Substitutions in a nanobody against a Malacalcyonacea protein

The target was a partial protein from Malacalcyonacea, possibly a single domain.

Target sequence: MSKGSVIAVMHSVDVLNFTEIFLRLQGPLRSSGTGRVEVFYNGHWGTICDDSWDLNDARVACRQLGYLNAVRALQGGFVPDGSGRIWLDDVACNGNEQRLSTCLHNPWGNHDCRHSEDAGVECLGGNY

Starting nanobody, numbered sequentially like the target: EVQLVESGGGLVQAGGSLRLSCAASGSIISIYRVGWYRQAPGKQRVVVASIFKDGYTKYSNSVKGRFTISRDNAKNTVYLQMNSLKPEDTAVYYCWLIVGFLVEYWGQGTQVTVSS

Here is the predicted structure of the unmutated complex.
Amino acid sequence: MSKGSVIAVMHSVDVLNFTEIFLRLQGPLRSSGTGRVEVFYNGHWGTICDDSWDLNDARVACRQLGYLNAVRALQGGFVPDGSGRIWLDDVACNGNEQRLSTCLHNPWGNHDCRHSEDAGVECLGGNY
Amino acid sequence: EVQLVESGGGLVQAGGSLRLSCAASGSIISIYRVGWYRQAPGKQRVVVASIFKDGYTKYSNSVKGRFTISRDNAKNTVYLQMNSLKPEDTAVYYCWLIVGFLVEYWGQGTQVTVSS
Repeated sequence: MSKGSVIAVMHSVDVLNFTEIFLRLQGPLRSSGTGRVEVFYNGHWGTICDDSWDLNDARVACRQLGYLNAVRALQGGFVPDGSGRIWLDDVACNGNEQRLSTCLHNPWGNHDCRHSEDAGVECLGGNY
Repeated sequence: EVQLVESGGGLVQAGGSLRLSCAASGSIISIYRVGWYRQAPGKQRVVVASIFKDGYTKYSNSVKGRFTISRDNAKNTVYLQMNSLKPEDTAVYYCWLIVGFLVEYWGQGTQVTVSS
């Protein structure tokens, strides 16, 4: 009787806490919507490797950041190198996902990359 | 200003080989990364191989083991040796150079057509 209600409430709260993933742009043009994409995971900002990084991935990242769309997916070297963790590699969005973390990707932190391969975006439209 | 000129494209039968060259001209102060993109009909342009300033090379999964990128600094030339070519390798191949932040150059592209 009382056990069912408590379990349901705790289950809902736990699920919500697990799924919060934030993005940011870094670099001198970040206020214009262009830069290296970083993702906050497990208490740390980290980068995305540019392996298989394409326009579909950039669209999801840009929309998650609050822009309307993406102009380009940027390869490492075109944006300044990041540091620290490389969180995502082989990101394979179909382009309509709401969050980058829900696209297919390698396990968090599993990569064969260097920060010279940090991915970026050029976003289009206003930041919402 | 840097100009990139590709050569070596053409028609080849499946299983064959081609060697693309990309000659850079003009003032080259430093190179962060140089490589090759390809664009198949109706597809977006994608990177296939890169060589970084320190000699590190990276390949897309679709060409790994078949393509080799190399660089001759004395000739300011980058090569793409393409072996075991497949019809799906048919594309326009572009040489691409990143000097640094927001500074990149593109070649005009060279057609590679692999017939079955």

Every structure and binding outcome here is a prediction from a modeled interface, not a measurement.

The first candidate changed the starting nanobody, the initial reference, by Y to N at position 32, F to T at position 52 and L to V at position 102. It was annotated as strongly affinity-reducing in the prediction. In the reference, Y32 in CDR1 lay against target G77 and S116 and hydrogen-bonded to D81, F52 in CDR2 met target S116 and E117, and L102 in CDR3 met target L29 and F78. The smaller replacements may have left too little surface, but no reliable complex emerged to show this.

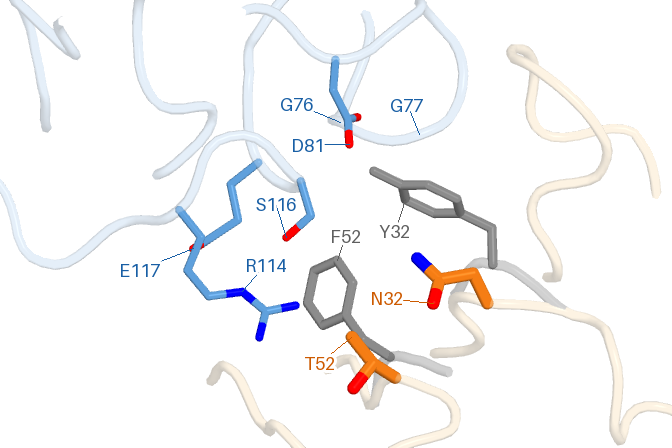
Y to N at position 32 and F to T at position 52, overlaid on the reference pose near target D81, S116 and E117, with old side chains gray, new ones orange and target residues blue. Only one of the repeated predictions is pictured each time, with dashes for its possible hydrogen bonds; the description keeps to bonds found in a majority of the models.

With Y to M at position 56 and G to R at position 100, predicted affinity went sharply down. Nanobody Y56 had rested against target R114, as aromatic rings often do beside arginine, while G100 only grazed target G77. The candidate could not be placed with confidence, so the lost ring and the added bulk both remained suspects.

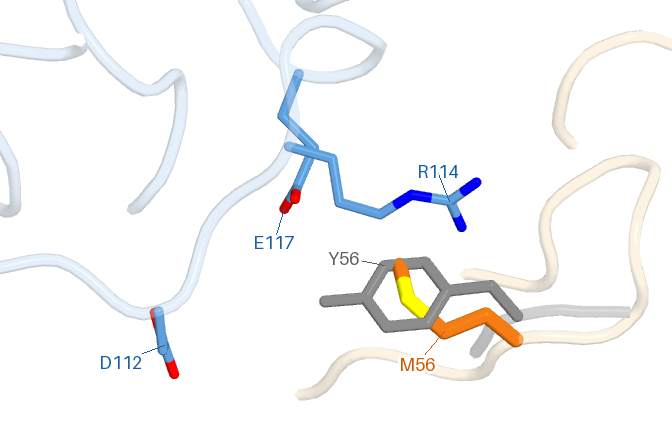
Y to M at position 56, near target D112, R114 and E117.

Next, L to Y at position 102 was examined. Predicted binding was enhanced by it. Tyrosine kept the backbone hydrogen bond to target F78 and the contacts with L29 and F78, and also reached P28, V79 and P80, although nanobody F101 gave up its own contact with P28. The broad ring probably covered this nonpolar patch more fully than leucine. This candidate became the reference.

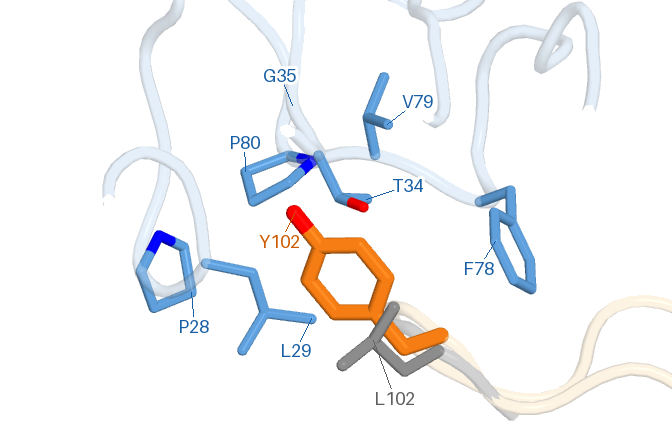
L to Y at position 102, near target P28, L29, F78, V79 and P80.

The pairing of I to E at position 31 with Y to L at position 102 was predicted to be strongly affinity-reducing. Leucine touched target T34, L74 and F78 but left the rest of the tyrosine's patch, which nanobody F101 partly took over. Position 31 made no steady target contact with either residue, yet neighboring Y32 lost its hold on target G77, D81 and S116. The new charge may have unsettled CDR1, adding to the cost of the reversion.

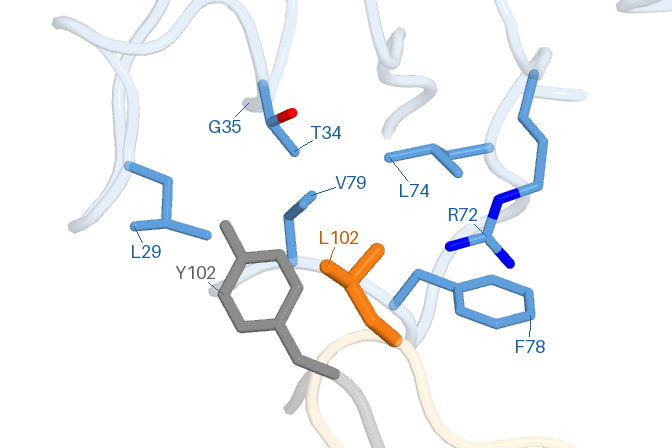
Y to L at position 102, near target L29, T34, L74 and F78.

For Y to R at position 32, F to T at position 52 and I to Q at position 98, computed affinity fell steeply. Nanobody I98 in CDR3 had sat against target G77 and F78. The substitutions removed that nonpolar side chain and both rings beside target S116, but without a trustworthy structure their effects could not be separated.

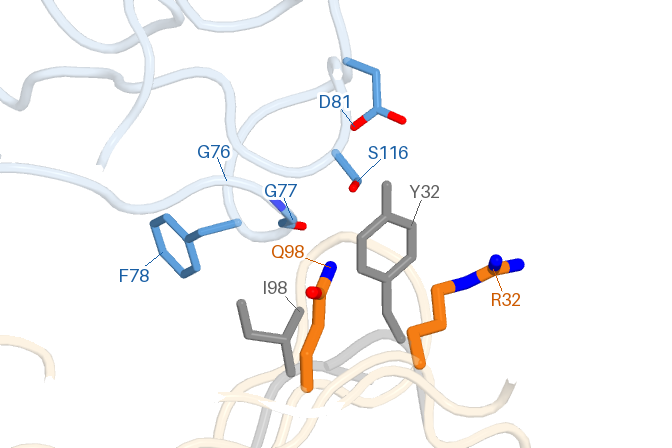
I to Q at position 98 and Y to R at position 32, overlaid on the reference pose near target G77, F78 and D81.

When F to Y at position 101 was examined, predicted binding was essentially unaffected. Either ring lay against target V79 and P80, and the added hydroxyl found no hydrogen-bond partner on the target. The reference kept F101.

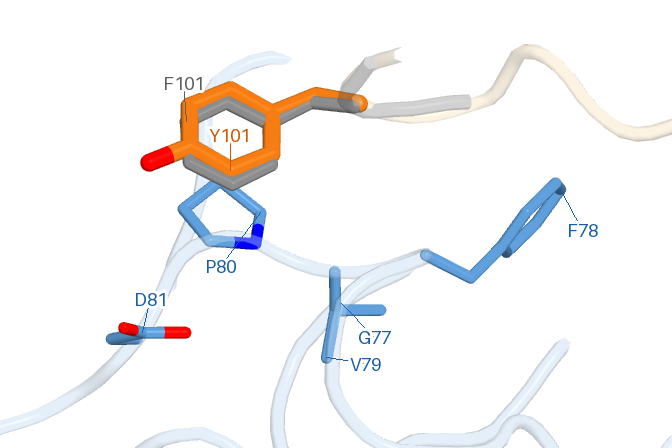
F to Y at position 101, near target V79 and P80.

The combination of F to Y at position 52 and Y to G at position 102 was annotated as affinity-reducing in the model. Nanobody Y52 still touched target S116 but no longer E117. G102 preserved the backbone hydrogen bond to target F78, which needs no side chain, while losing all the packing around it. That bared patch was a plausible cost, though the change at position 52 may have contributed.

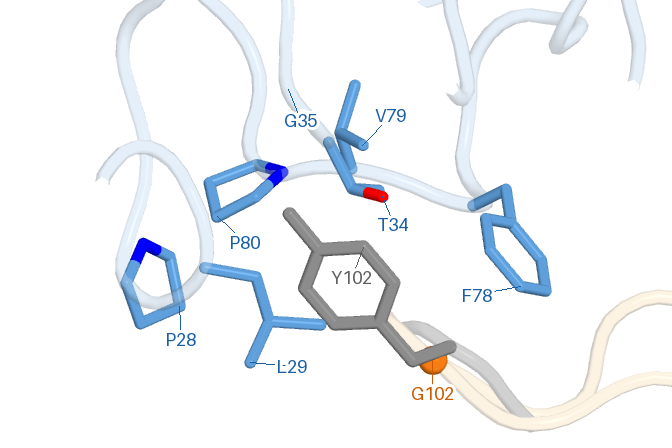
Y to G at position 102, near target P28, L29, F78 and P80.

With K to H at position 58, I to L at position 98 and Y to N at position 102, predicted affinity dropped far below the reference. Nanobody K58 in CDR2 had formed salt bridges with target D51, D112 and E117. Histidine, shorter and mostly uncharged, would be expected to serve this acidic cluster poorly. However, CDR3 changed too, and no dependable complex was obtained.

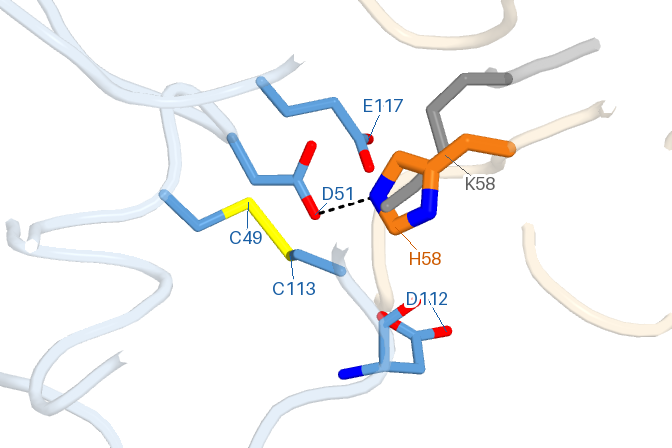
K to H at position 58, near target D51, D112 and E117.

Another candidate combined Y to R at position 32 with F to N at position 52. Modeled binding was greatly diminished, and the nanobody's placement was uncertain. Arginine might in principle have paired with target D81, but this candidate, like the earlier ones lacking both rings, suggested that the surface around target S116 preferred aromatic cover from at least one of them.

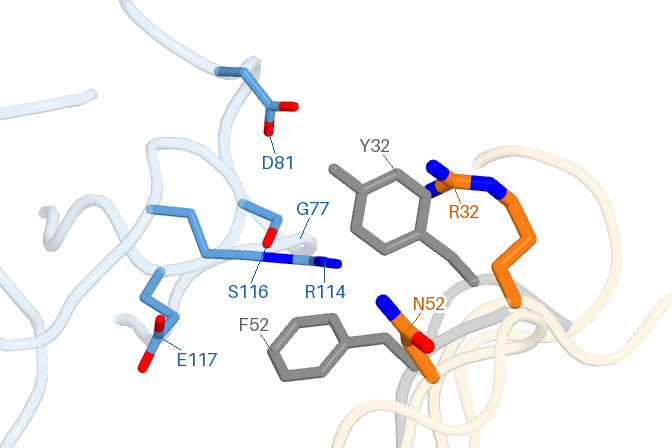
Y to R at position 32 and F to N at position 52, overlaid on the reference pose near target D81, S116 and E117.

Together, I to V at position 31 and F to Y at position 101 were predicted to be affinity-enhancing. Nanobody Y101 met target V79 and P80 as phenylalanine had, and V31, like isoleucine, made no lasting target contact. Because Y101 alone had been neutral, the gain pointed to V31, by itself or with Y101, although the contacts did not explain it. Both substitutions entered the reference.

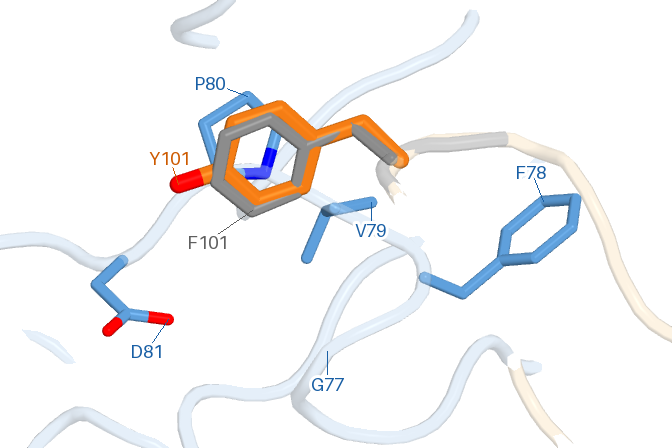
F to Y at position 101, near target F78, V79 and P80.

After Y to D at position 56 and K to S at position 58, computed affinity was sharply down. Nanobody D56 stayed against target R114 and gained a salt bridge to it. S58, however, only brushed target E117, and the lysine's bridges to D51, D112 and E117 disappeared. The new ion pair apparently could not repay the loss of the ring and of the positive charge facing the acidic cluster.

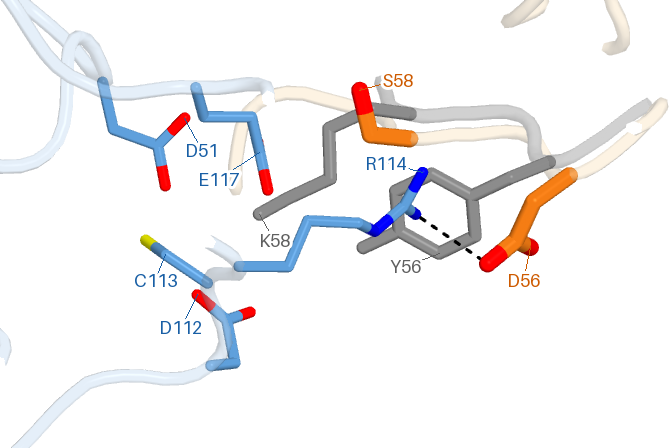
K to S at position 58 and Y to D at position 56, near target D51, D112, R114 and E117.

A further candidate carried Y to E at position 56, G to S at position 100 and Y to D at position 101. Predicted binding was much diminished. Acids replaced the rings that had met target R114 and target V79 and P80, and serine restricted a flexible glycine position near target G77. A carboxylate seemed ill suited to valine and proline, but no credible structure was available to test the idea.

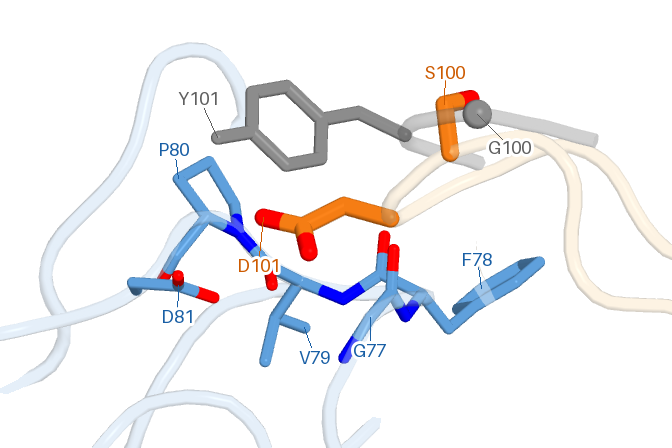
Y to D at position 101 and G to S at position 100, overlaid on the reference pose near target G77, V79 and P80.

The set of I to Y at position 98, Y to T at position 102 and E to Y at position 104 was annotated as strongly affinity-reducing in the prediction. All three original side chains had touched target F78, and nanobody E104 had also formed a salt bridge with target R72. Tyrosine could not supply that charge, and the fit around F78 was probably disturbed, though the complex could not be modeled reliably.

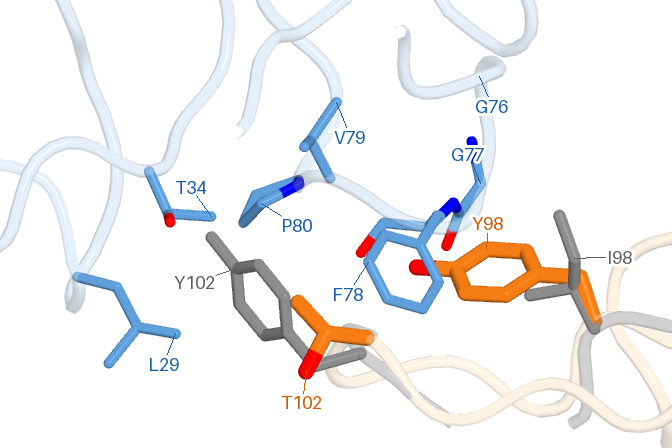
Y to T at position 102 and I to Y at position 98, overlaid on the reference pose near target G77, F78 and P80.

For I to R at position 98 alone, predicted affinity fell steeply. No convincing bound arrangement remained, and here a single substitution was responsible. The likely reason was that a long, charged side chain could not occupy the compact site against target G77 and F78, neither of which offered a compensating charge.

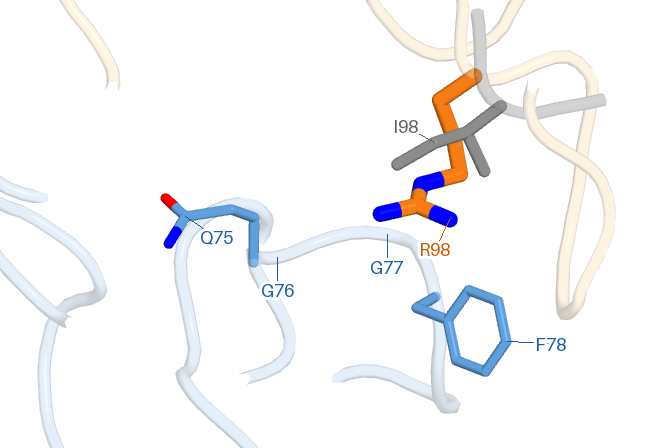
I to R at position 98, near target G76, G77 and F78.

Next, D to L at position 54 and Y to D at position 102 were examined. Modeled binding was greatly diminished. Nanobody D54 in CDR2 had formed a salt bridge with target R114, which leucine could not make, and D102 would bring a charge to the nonpolar patch around target F78. Either might account for the result, since the binding mode was unresolved.

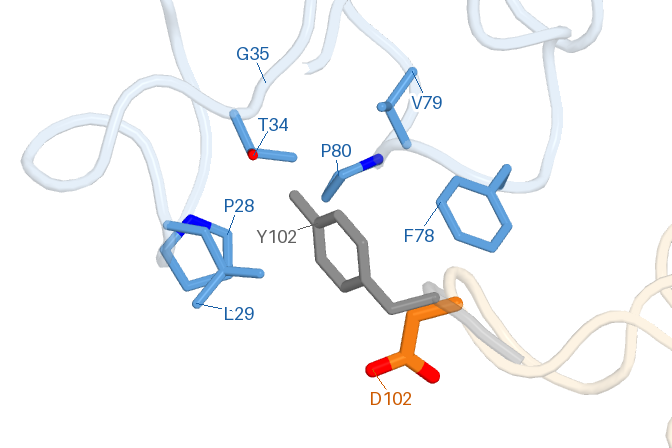
Y to D at position 102, overlaid on the reference pose near target L29, F78, V79 and P80.

The set of I to S at position 29, I to T at position 98 and V to P at position 99 was predicted to be affinity-enhancing. Threonine, compact and beta-branched like isoleucine, kept the contacts with target G77 and F78. Positions 29 and 99 had no steady target contact before or after, though proline may have stiffened CDR3. Elsewhere, nanobody Y56 gained a hydrogen bond to target E117, Y102 reached target T34, K58 exchanged target D112 for D50, and F52 left target E117. No single substitution could be credited, and all three passed into the reference.

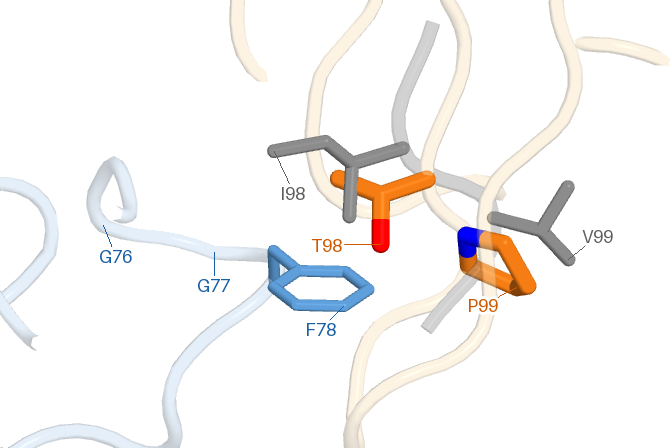
I to T at position 98 and V to P at position 99, near target G76, G77 and F78.

With G to L at position 100 and Y to M at position 102, computed affinity went far down. Nanobody L100 merely skimmed target G77, so its bulk added little. M102 retained target L29, F78 and the backbone hydrogen bond, but lost P28, T34, V79 and P80, suggesting that a flexible chain covered the patch less well than a ring. Nanobody Y56 also lost its hydrogen bond to target E117, K58 moved back from target D50 to D112, and framework Q44 gained a hydrogen bond to target N56.

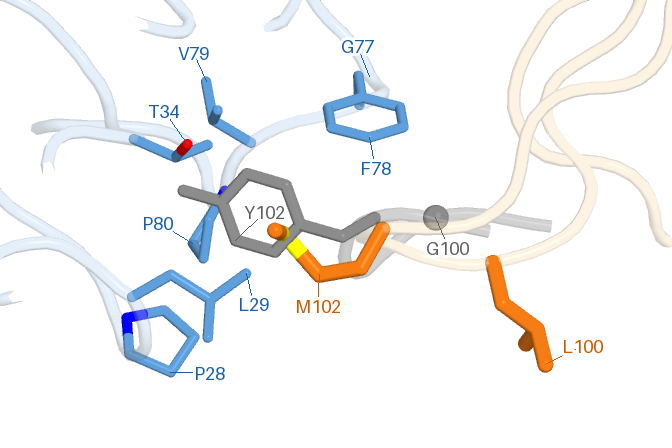
Y to M at position 102 and G to L at position 100, near target L29, G77, F78 and P80.

Another candidate combined K to E at position 53, T to I at position 98 and Y to R at position 102. Predicted binding was greatly diminished. Position 53 had no persistent target contact with either charge, I98 touched only target G77, and R102 kept just target L29 and the backbone bond to F78. Nanobody K58 and K64 paired with target D112 and F52 regained target E117, but the K58 bridge to target D50 and the Y56 bond to target E117 were lost. Reduced packing around target F78 was a plausible cause, though not an isolated one.

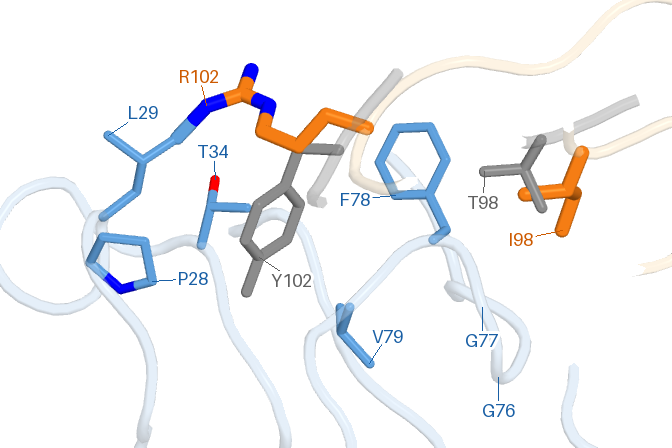
Y to R at position 102 and T to I at position 98, near target L29, G77 and F78.

The best design was therefore the reference carrying S29, V31, T98, P99, Y101 and Y102. It had a confidently modeled interface and was predicted to bind far better than the starting nanobody.

Final sequence: EVQLVESGGGLVQAGGSLRLSCAASGSISSVYRVGWYRQAPGKQRVVVASIFKDGYTKYSNSVKGRFTISRDNAKNTVYLQMNSLKPEDTAVYYCWLTPGYYVEYWGQGTQVTVSS

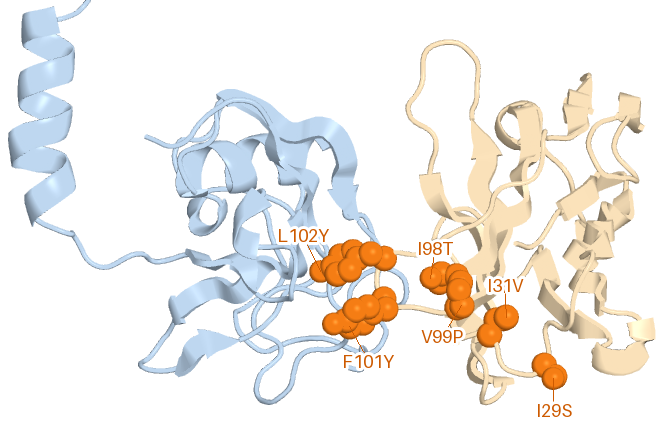
The final complex, with the target pale blue, the nanobody pale orange and side chains that differ from the start as orange spheres.

Against this target, the predictions favored a nanobody that covered the nonpolar patch around target F78. Tyrosine at position 102 did this best among the residues tried, over a backbone hydrogen bond to F78. It was supported by a compact, beta-branched residue at position 98, glycine at 100 and either phenylalanine or tyrosine at 101. Aromatic residues at positions 32, 52 and 56 covered the surface near target S116, E117 and R114.

The favored designs also matched the target's charges, with nanobody K58 facing target D50, D51 and E117, D54 facing target R114, and E104 facing target R72. Nanobody R33, paired with target D50, and framework Q44 and V47, against target L55 and Q75, contributed contacts but were never varied.

The predictions disfavored arginine at position 98 and, with less certainty because substitutions came in groups, charged or smaller residues in place of the interface rings, an acid at position 31, and removal of the salt-bridging side chains.